# Reading the F65 Patch: How a Small Binder Meets a DUF3368 Protein

F65 is the residue to notice first: a phenylalanine on a helix of the target, a DUF3368 domain-containing protein from Bacteroidota. Near it lie greasy residues (I62, L63, L100) and polar or charged ones (N58, K61, T66). A binder therefore has to satisfy two kinds of chemistry at once.

Target sequence: MQKIIISDTSCLILFNKIQQLDLLHNLFGEIIITPEIETEYLLHLPSWIKVQKHRNINYNKILQFTLDPGEASAIALALEYKNCLLIVDDNKARKASEQLNIEYLGSLGLLIKAKELKKIRHVKPYLDLILKTDFRITDELISFVLKTVGEN

The binder is an 89-residue minibinder that meets this site mainly through its helices 2 and 4.

Starting binder sequence: MADELKIIFDKFKNHKDYKELFEAFNDFALAFIKNFGKLTEDERKEVRDIFSEFLEYVEKAADDDDDDDDDDLQDIIKMAKRFIEVLND

In silico complex, binder last:
Amino acid sequence: MQKIIISDTSCLILFNKIQQLDLLHNLFGEIIITPEIETEYLLHLPSWIKVQKHRNINYNKILQFTLDPGEASAIALALEYKNCLLIVDDNKARKASEQLNIEYLGSLGLLIKAKELKKIRHVKPYLDLILKTDFRITDELISFVLKTVGEN
Amino acid sequence: MADELKIIFDKFKNHKDYKELFEAFNDFALAFIKNFGKLTEDERKEVRDIFSEFLEYVEKAADDDDDDDDDDLQDIIKMAKRFIEVLND
Repeated sequence: MQKIIISDTSCLILFNKIQQLDLLHNLFGEIIITPEIETEYLLHLPSWIKVQKHRNINYNKILQFTLDPGEASAIALALEYKNCLLIVDDNKARKASEQLNIEYLGSLGLLIKAKELKKIRHVKPYLDLILKTDFRITDELISFVLKTVGEN
Repeated sequence: MADELKIIFDKFKNHKDYKELFEAFNDFALAFIKNFGKLTEDERKEVRDIFSEFLEYVEKAADDDDDDDDDDLQDIIKMAKRFIEVLND
């Protein structure tokens, strides 16, 4: 079964800001977003990012008490697939994914995976680009990522 | 699910801790979504009835109470109504 890749808004914005949106294409091929995320993103979507609406509006309604609309819609969509990877950075969305047994990965985890799959040679240059944005990373998380990939 | 929900609501009726209730609701909501397809019609009815009873309790408390807790009570009302809506589907 082909794995379905669903992304939240924050990952798309971040990788667009560092001019590395094509890395997501190279890593995953096609990515799916919800109409809610399309509305939040507001930027040009390349053809390899597809928009798909979840079918179960009731799960989306319940999730929105805890999560922002984009995150709730992405998780609601992920629940409709047996084999899915959800890209989320927000702590509440990650906790919800964990409890719902949805496989998930954050934006920094994407960089680790990209190096593991030899799509990039080094993670550090990408971390340096991210640090120039408004995306917040603690020094501890930076050190953890670099240690994990052997670039310390 | 029904027994867990009764415990959550009984605690709130006795202690009136809004933060504790909202945290328990969030945990319940995720468990509910995870198990929703496995619920029998009788189990759905039981959970709905518990929410309906609690909604009536909270709506009465909101009508009788003019203090600063009104926003929290309205949030509880919205949450309970949404679960009842899903269970009626």

Structures and outcomes alike come from computer modelling; they are plausible, but no experiment has confirmed them. Each mutant below is built from the best design so far, called the template. At first, that is the starting design.

## The N58 and T66 edges

Position 86 lies near the end of the binder's helix 4. The edit is V to Q at position 86, trading a greasy side chain for a polar one that can hydrogen-bond. What does the model make of it?

The modelled interaction gets much stronger, and this mutant becomes the template. V86 rests against the target's N58 and I62. Q86 instead forms a hydrogen bond to N58 and lies against N58 and Y59. The likely reason is polarity: an amide side chain suits N58 better than a hydrocarbon does.

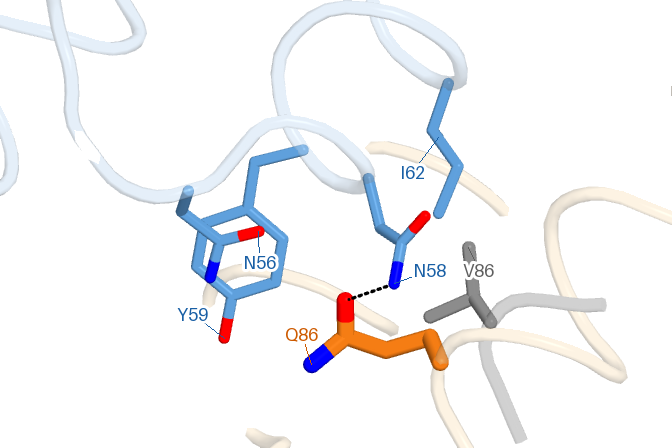
Close-up of V to Q at position 86, with the old side chain in gray, the new one in orange and the target's N56, N58, Y59 and I62 in blue. Throughout, dashed lines are the polar contacts of just the one model drawn; the text counts only contacts that most of the models share.

Now two edits arrive together: N to T at position 26 on helix 2, and R to Q at position 82 on helix 4. Both new residues are polar. Does the pair help or hurt?

The modelled interaction gets much weaker, so the template stays as it is. In the template, N26 hydrogen-bonds to the target's T66, while the side chain of R82 hydrogen-bonds to the backbone of K61 and also lies along K61 and I62. For the mutant, the model settles on no reliable placement, so there are no new contacts to compare. The contacts cannot say which edit matters more.

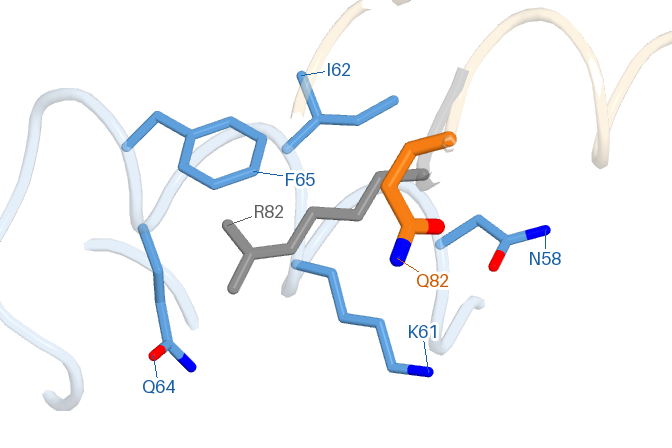
Close-up of R to Q at position 82, with the target's N58, K61, I62, Q64 and F65.

## Around I62 and K61

Two binder phenylalanines change next: F to L at position 32 on helix 2, and F to Y at position 83 on helix 4. One edit removes a ring; the other adds a hydroxyl to one. What follows?

The modelled interaction gets much weaker, and the template is kept. Both phenylalanines press against the target's I62 in the template, but the mutant has no trustworthy modelled pose. Losing a ring at 32 or adding polarity at 83 could each disturb a greasy contact, though this pair cannot separate them.

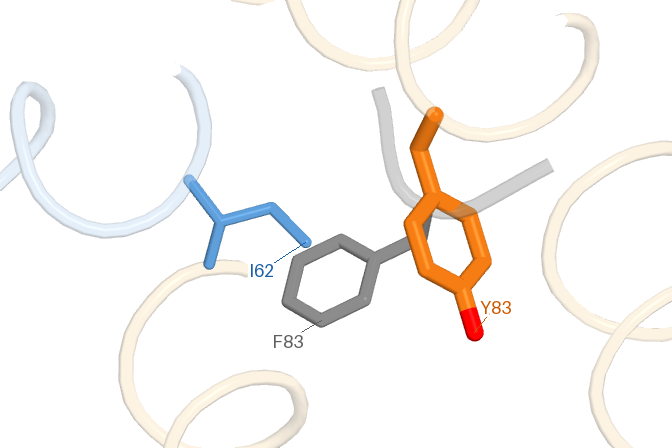
Close-up of F to Y at position 83, with the mutant laid onto the earlier design's pose and the target's I62 shown.

Helix 4 then takes two edits: M to L at position 79 and R to V at position 82. The first swaps one greasy side chain for another; the second replaces a long, charged one with a short, nonpolar one. Which way does the result go?

The modelled interaction gets stronger, and this mutant is the new template. L79 keeps the contact M79 has with the target's F65. V82 gives up R82's hydrogen bond to the K61 backbone, yet still touches K61 and I62 and adds N58. Valine's nonpolar surface may suit I62 better, but the gain belongs to the pair, not demonstrably to either edit.

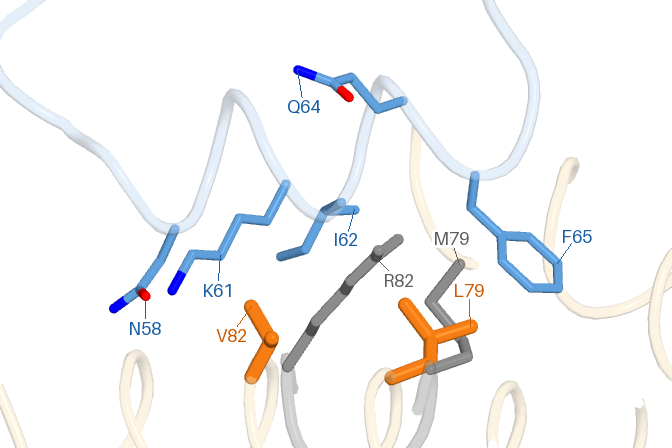
Close-up of R to V at position 82 and M to L at position 79, with the target's N58, K61, I62, Q64 and F65.

What if helix 4 receives V to S at position 82 along with Q to P at position 86?

The modelled interaction gets much weaker, leaving the template unchanged. V82 sits firmly against N58, K61 and I62, whereas S82 only grazes K61 and I62. P86 still meets N58 but loses Q86's hydrogen bond to it and the contact with Y59. Elsewhere, the binder's F36 gains contact with Y59, while its E85 loses N58. Serine offers less greasy surface, and proline's side chain cannot hydrogen-bond, so both edits are plausible contributors.

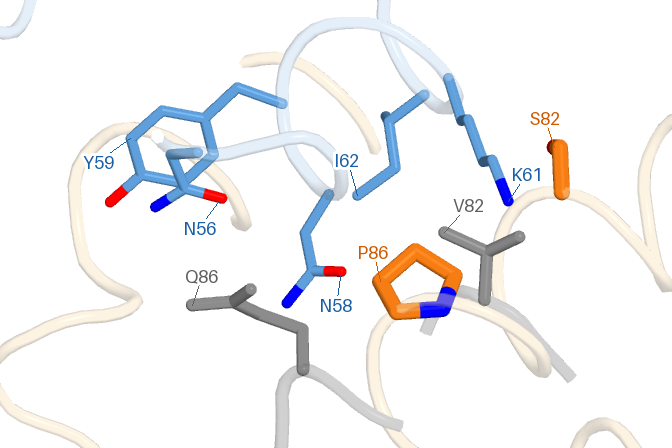
Close-up of Q to P at position 86 and V to S at position 82, with the target's N56, N58, Y59, K61 and I62.

## F65 and its neighbor T66

Position 22 on helix 2 and position 79 on helix 4 both face the target's F65. The edits are F to Q at 22 and L to I at 79. How does this mutant compare with the template?

Its modelled interaction gets weaker, so the template remains. F22 lies against F65, but Q22 makes only slight contact with F65 and T66. I79, by contrast, keeps L79's contact with F65 and adds I62. The contacts point toward the polar glutamine as a poorer partner for F65, though without a separate test of each edit that remains a suspicion.

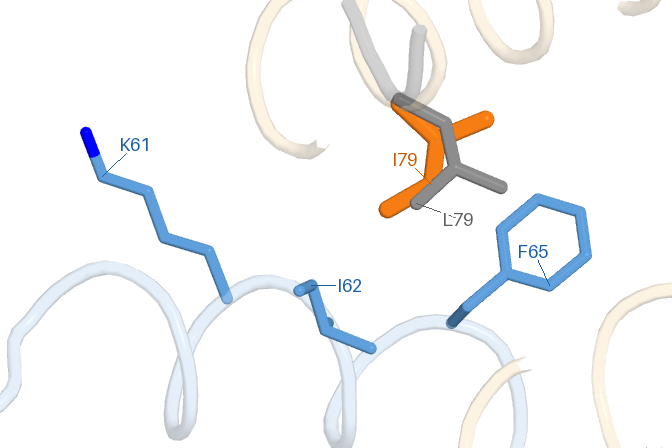
Close-up of L to I at position 79, with the target's K61, I62 and F65.

Position 26 on helix 2 returns, this time alone. The edit is N to G, which removes the side chain altogether. How much does the interaction depend on it?

Very little, it seems: the modelled interaction holds steady, and the template is not replaced. N26 hydrogen-bonds to the target's T66 and rests against it; G26 keeps only a faint contact. The inference is that this one polar link contributes little to the predicted strength. That does not settle how threonine would behave here by itself.

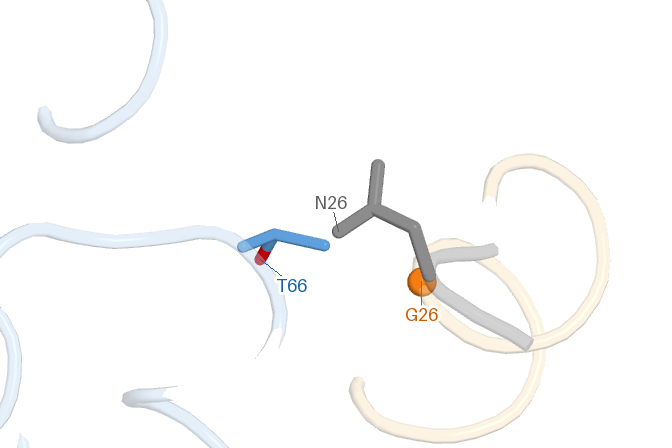
Close-up of N to G at position 26, with the target's T66.

## The L100 end, F65 and helix 4

The next mutant changes charge at two places: K to I at position 34 on helix 2, and E to R at position 85 on helix 4. What does the model predict?

The modelled interaction gets much weaker, and the template stands. K34 only skims the target's Q99, L100 and N101, while I34 settles against L100. At the other site, E85 rests against N58, and R85 has just a loose contact there. So a new greasy contact does not rescue the pair. One possible reason is charge: arginine puts a positive group in the neighborhood of the target's K61, which E85 pairs with in the starting design.

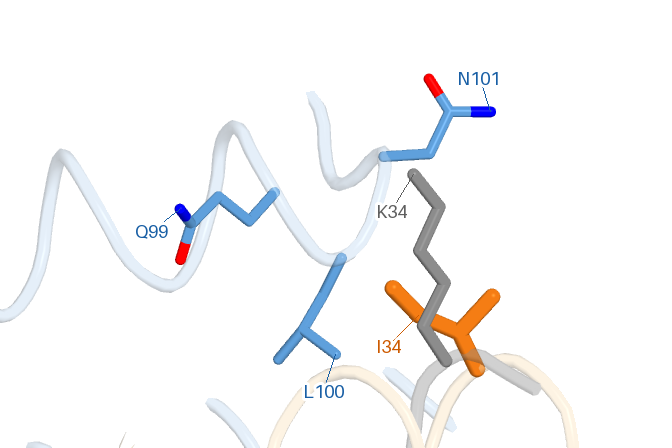
Close-up of K to I at position 34, with the target's Q99, L100 and N101.

Does position 22 on helix 2 need its ring? The edit is F to A, a much smaller side chain that is still nonpolar.

The modelled interaction is essentially unchanged, and the template stays. Both F22 and A22 lie against the target's F65. A small nonpolar side chain appears to be enough here, which suggests that the ring itself is not essential.

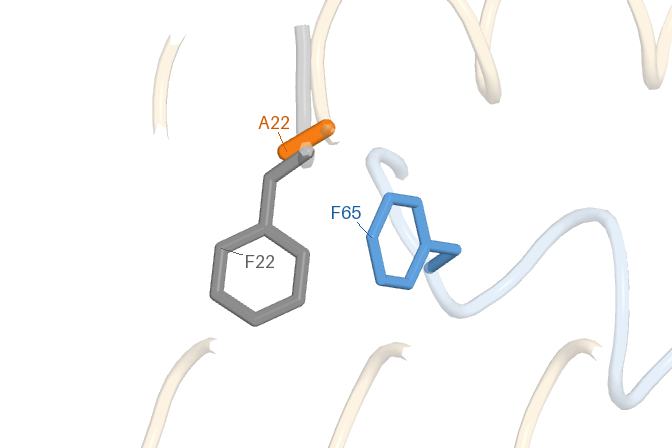
Close-up of F to A at position 22, with the target's F65.

On helix 4, the edit A to I at position 80 adds greasy bulk. Where does that leave the design?

The modelled interaction gets stronger, and this mutant becomes the template. Yet neither A80 nor I80 has a lasting contact with the target, so the contacts do not explain the gain. An effect within the binder itself is possible, but it is not shown.

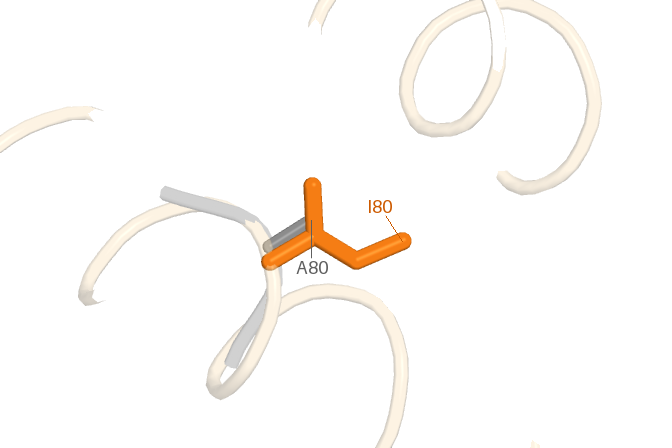
Close-up of A to I at position 80, where no target residue is close enough to be drawn.

## Helix 2 across I62 and L100, and back to helix 4

Position 32 on helix 2 now keeps an aromatic side chain but gets a larger one: F to W. Is a bigger ring system welcome?

The modelled interaction gets weaker, so the template is retained. F32 presses on the target's I62, but W32 scarcely meets it. The binder's F25, N26 and I76 all gain contact with F65, while Q86 loses its hydrogen bond to N58 and its contact with Y59. Tryptophan's extra size probably fits poorly here, and the gains around F65 do not make up for it.

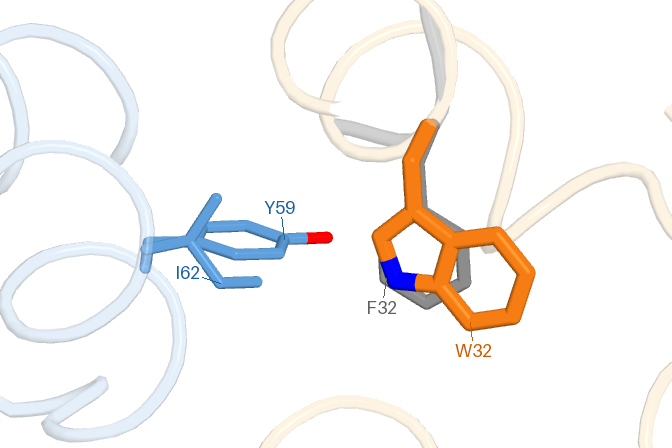
Close-up of F to W at position 32, with the target's Y59 and I62.

At position 29 on helix 2, the edit is A to G, which takes away a single methyl group. Does the model notice?

Hardly: the modelled interaction stays level, and the template is unchanged. A29 and G29 both have only a marginal contact with the target's I62, so there is little for the edit to remove.

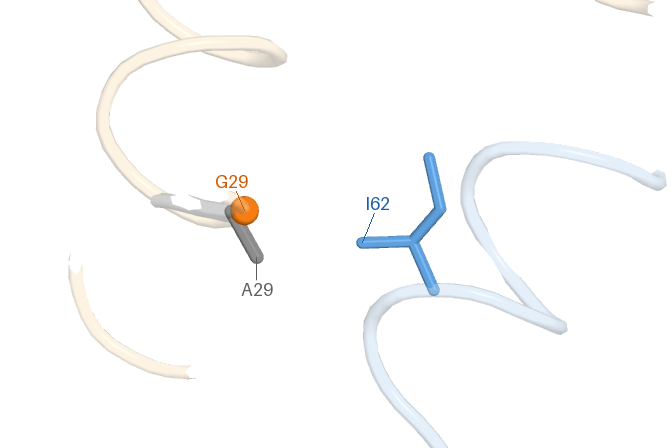
Close-up of A to G at position 29, with the target's I62.

Position 30, also on helix 2, goes from L to M, one nonpolar side chain to another. Is there anything to gain?

No clear change appears in the modelled interaction, and the template is kept. L30 lies against the target's A96, Q99 and L100; M30 keeps all three and adds L63. The similar greasy character of the two side chains probably explains the tie, and the extra contact brings no visible benefit.

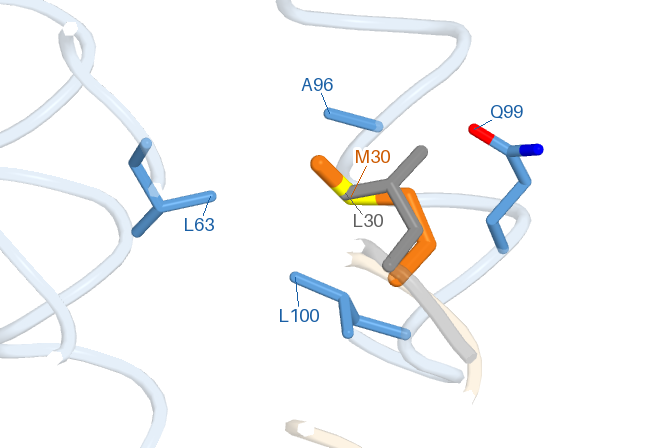
Close-up of L to M at position 30, with the target's L63, A96, Q99 and L100.

Back on helix 4, the edit is Q to G at position 74. What does losing this side chain do?

The modelled interaction remains as it was, and so does the template. Neither Q74 nor G74 has a lasting contact with the target, which fits the lack of effect.

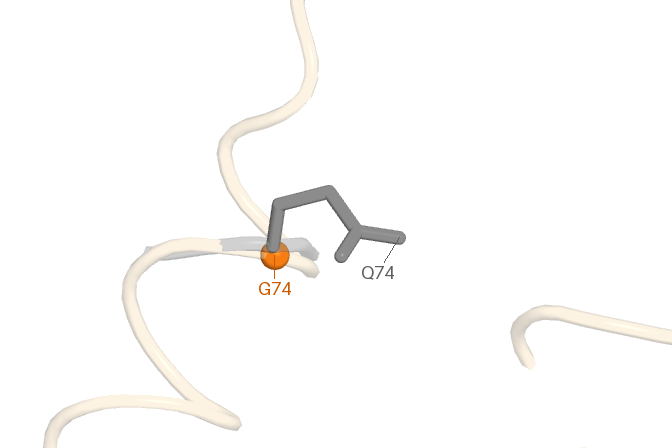
Close-up of Q to G at position 74, where no target residue is close enough to be drawn.

Position 29 comes up again, now with A to Y, a large aromatic side chain in place of a small one. Can the interface take it?

Not according to the model: the modelled interaction gets much weaker, and the template stays. A29 touches I62 only lightly, and the mutant yields no dependable pose to compare. Size is the likely problem, since tyrosine is far bulkier than alanine.

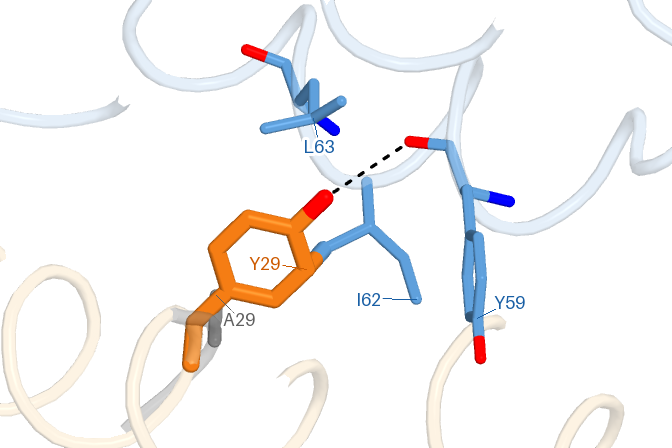
Close-up of A to Y at position 29, with the target's Y59, I62 and L63.

The overall best is therefore the starting design with V86Q, M79L, R82V and A80I. Its modelled interaction is much stronger than that of the starting design.

Final binder sequence: MADELKIIFDKFKNHKDYKELFEAFNDFALAFIKNFGKLTEDERKEVRDIFSEFLEYVEKAADDDDDDDDDDLQDIIKLIKVFIEQLND

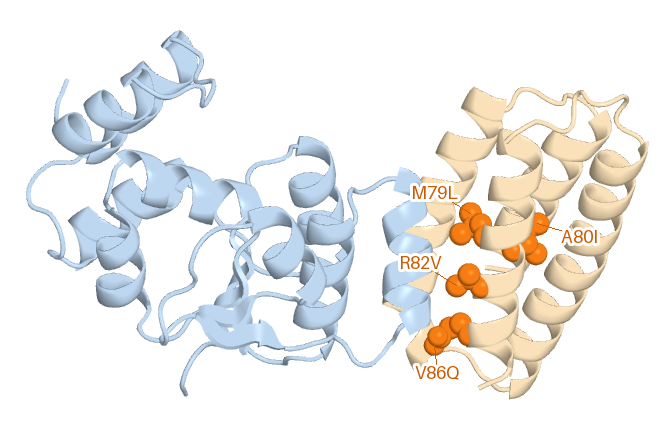
The whole final complex, with the target in pale blue, the binder in pale orange and the side chains that differ from the start as orange spheres.

## What this target wants from a binder

The predictions favor a greasy center with a selective polar edge. The target's I62 is the hub, met by the binder's F32, I33, L79, V82 and F83. Position 32 favors phenylalanine: tryptophan does worse alone, and leucine fails in a pair. Keeping F83 is prudent, though tyrosine was tried only in that same pair. I33, which also reaches the target's Y59, L63, L79 and L100, was never varied.

Facing F65, position 79 suits a nonpolar side chain, and position 22 accepts phenylalanine or alanine; glutamine at 22 is suspect. Position 30 takes leucine or methionine against A96, Q99 and L100.

Along the edge, glutamine at 86 is the clearest polar gain, through N58. Valine at 82 is favored over arginine, though only alongside M79L, while serine and glutamine there appear in weaker pairs. An acidic residue at 85 looks safer than arginine, again with the doubt of a paired test. The hydrogen bond from N26 to T66 seems dispensable.

Avoid bulk at 29, where alanine and glycine do equally well. Finally, isoleucine at 80 is favored without touching the target: a reminder that contacts do not explain everything.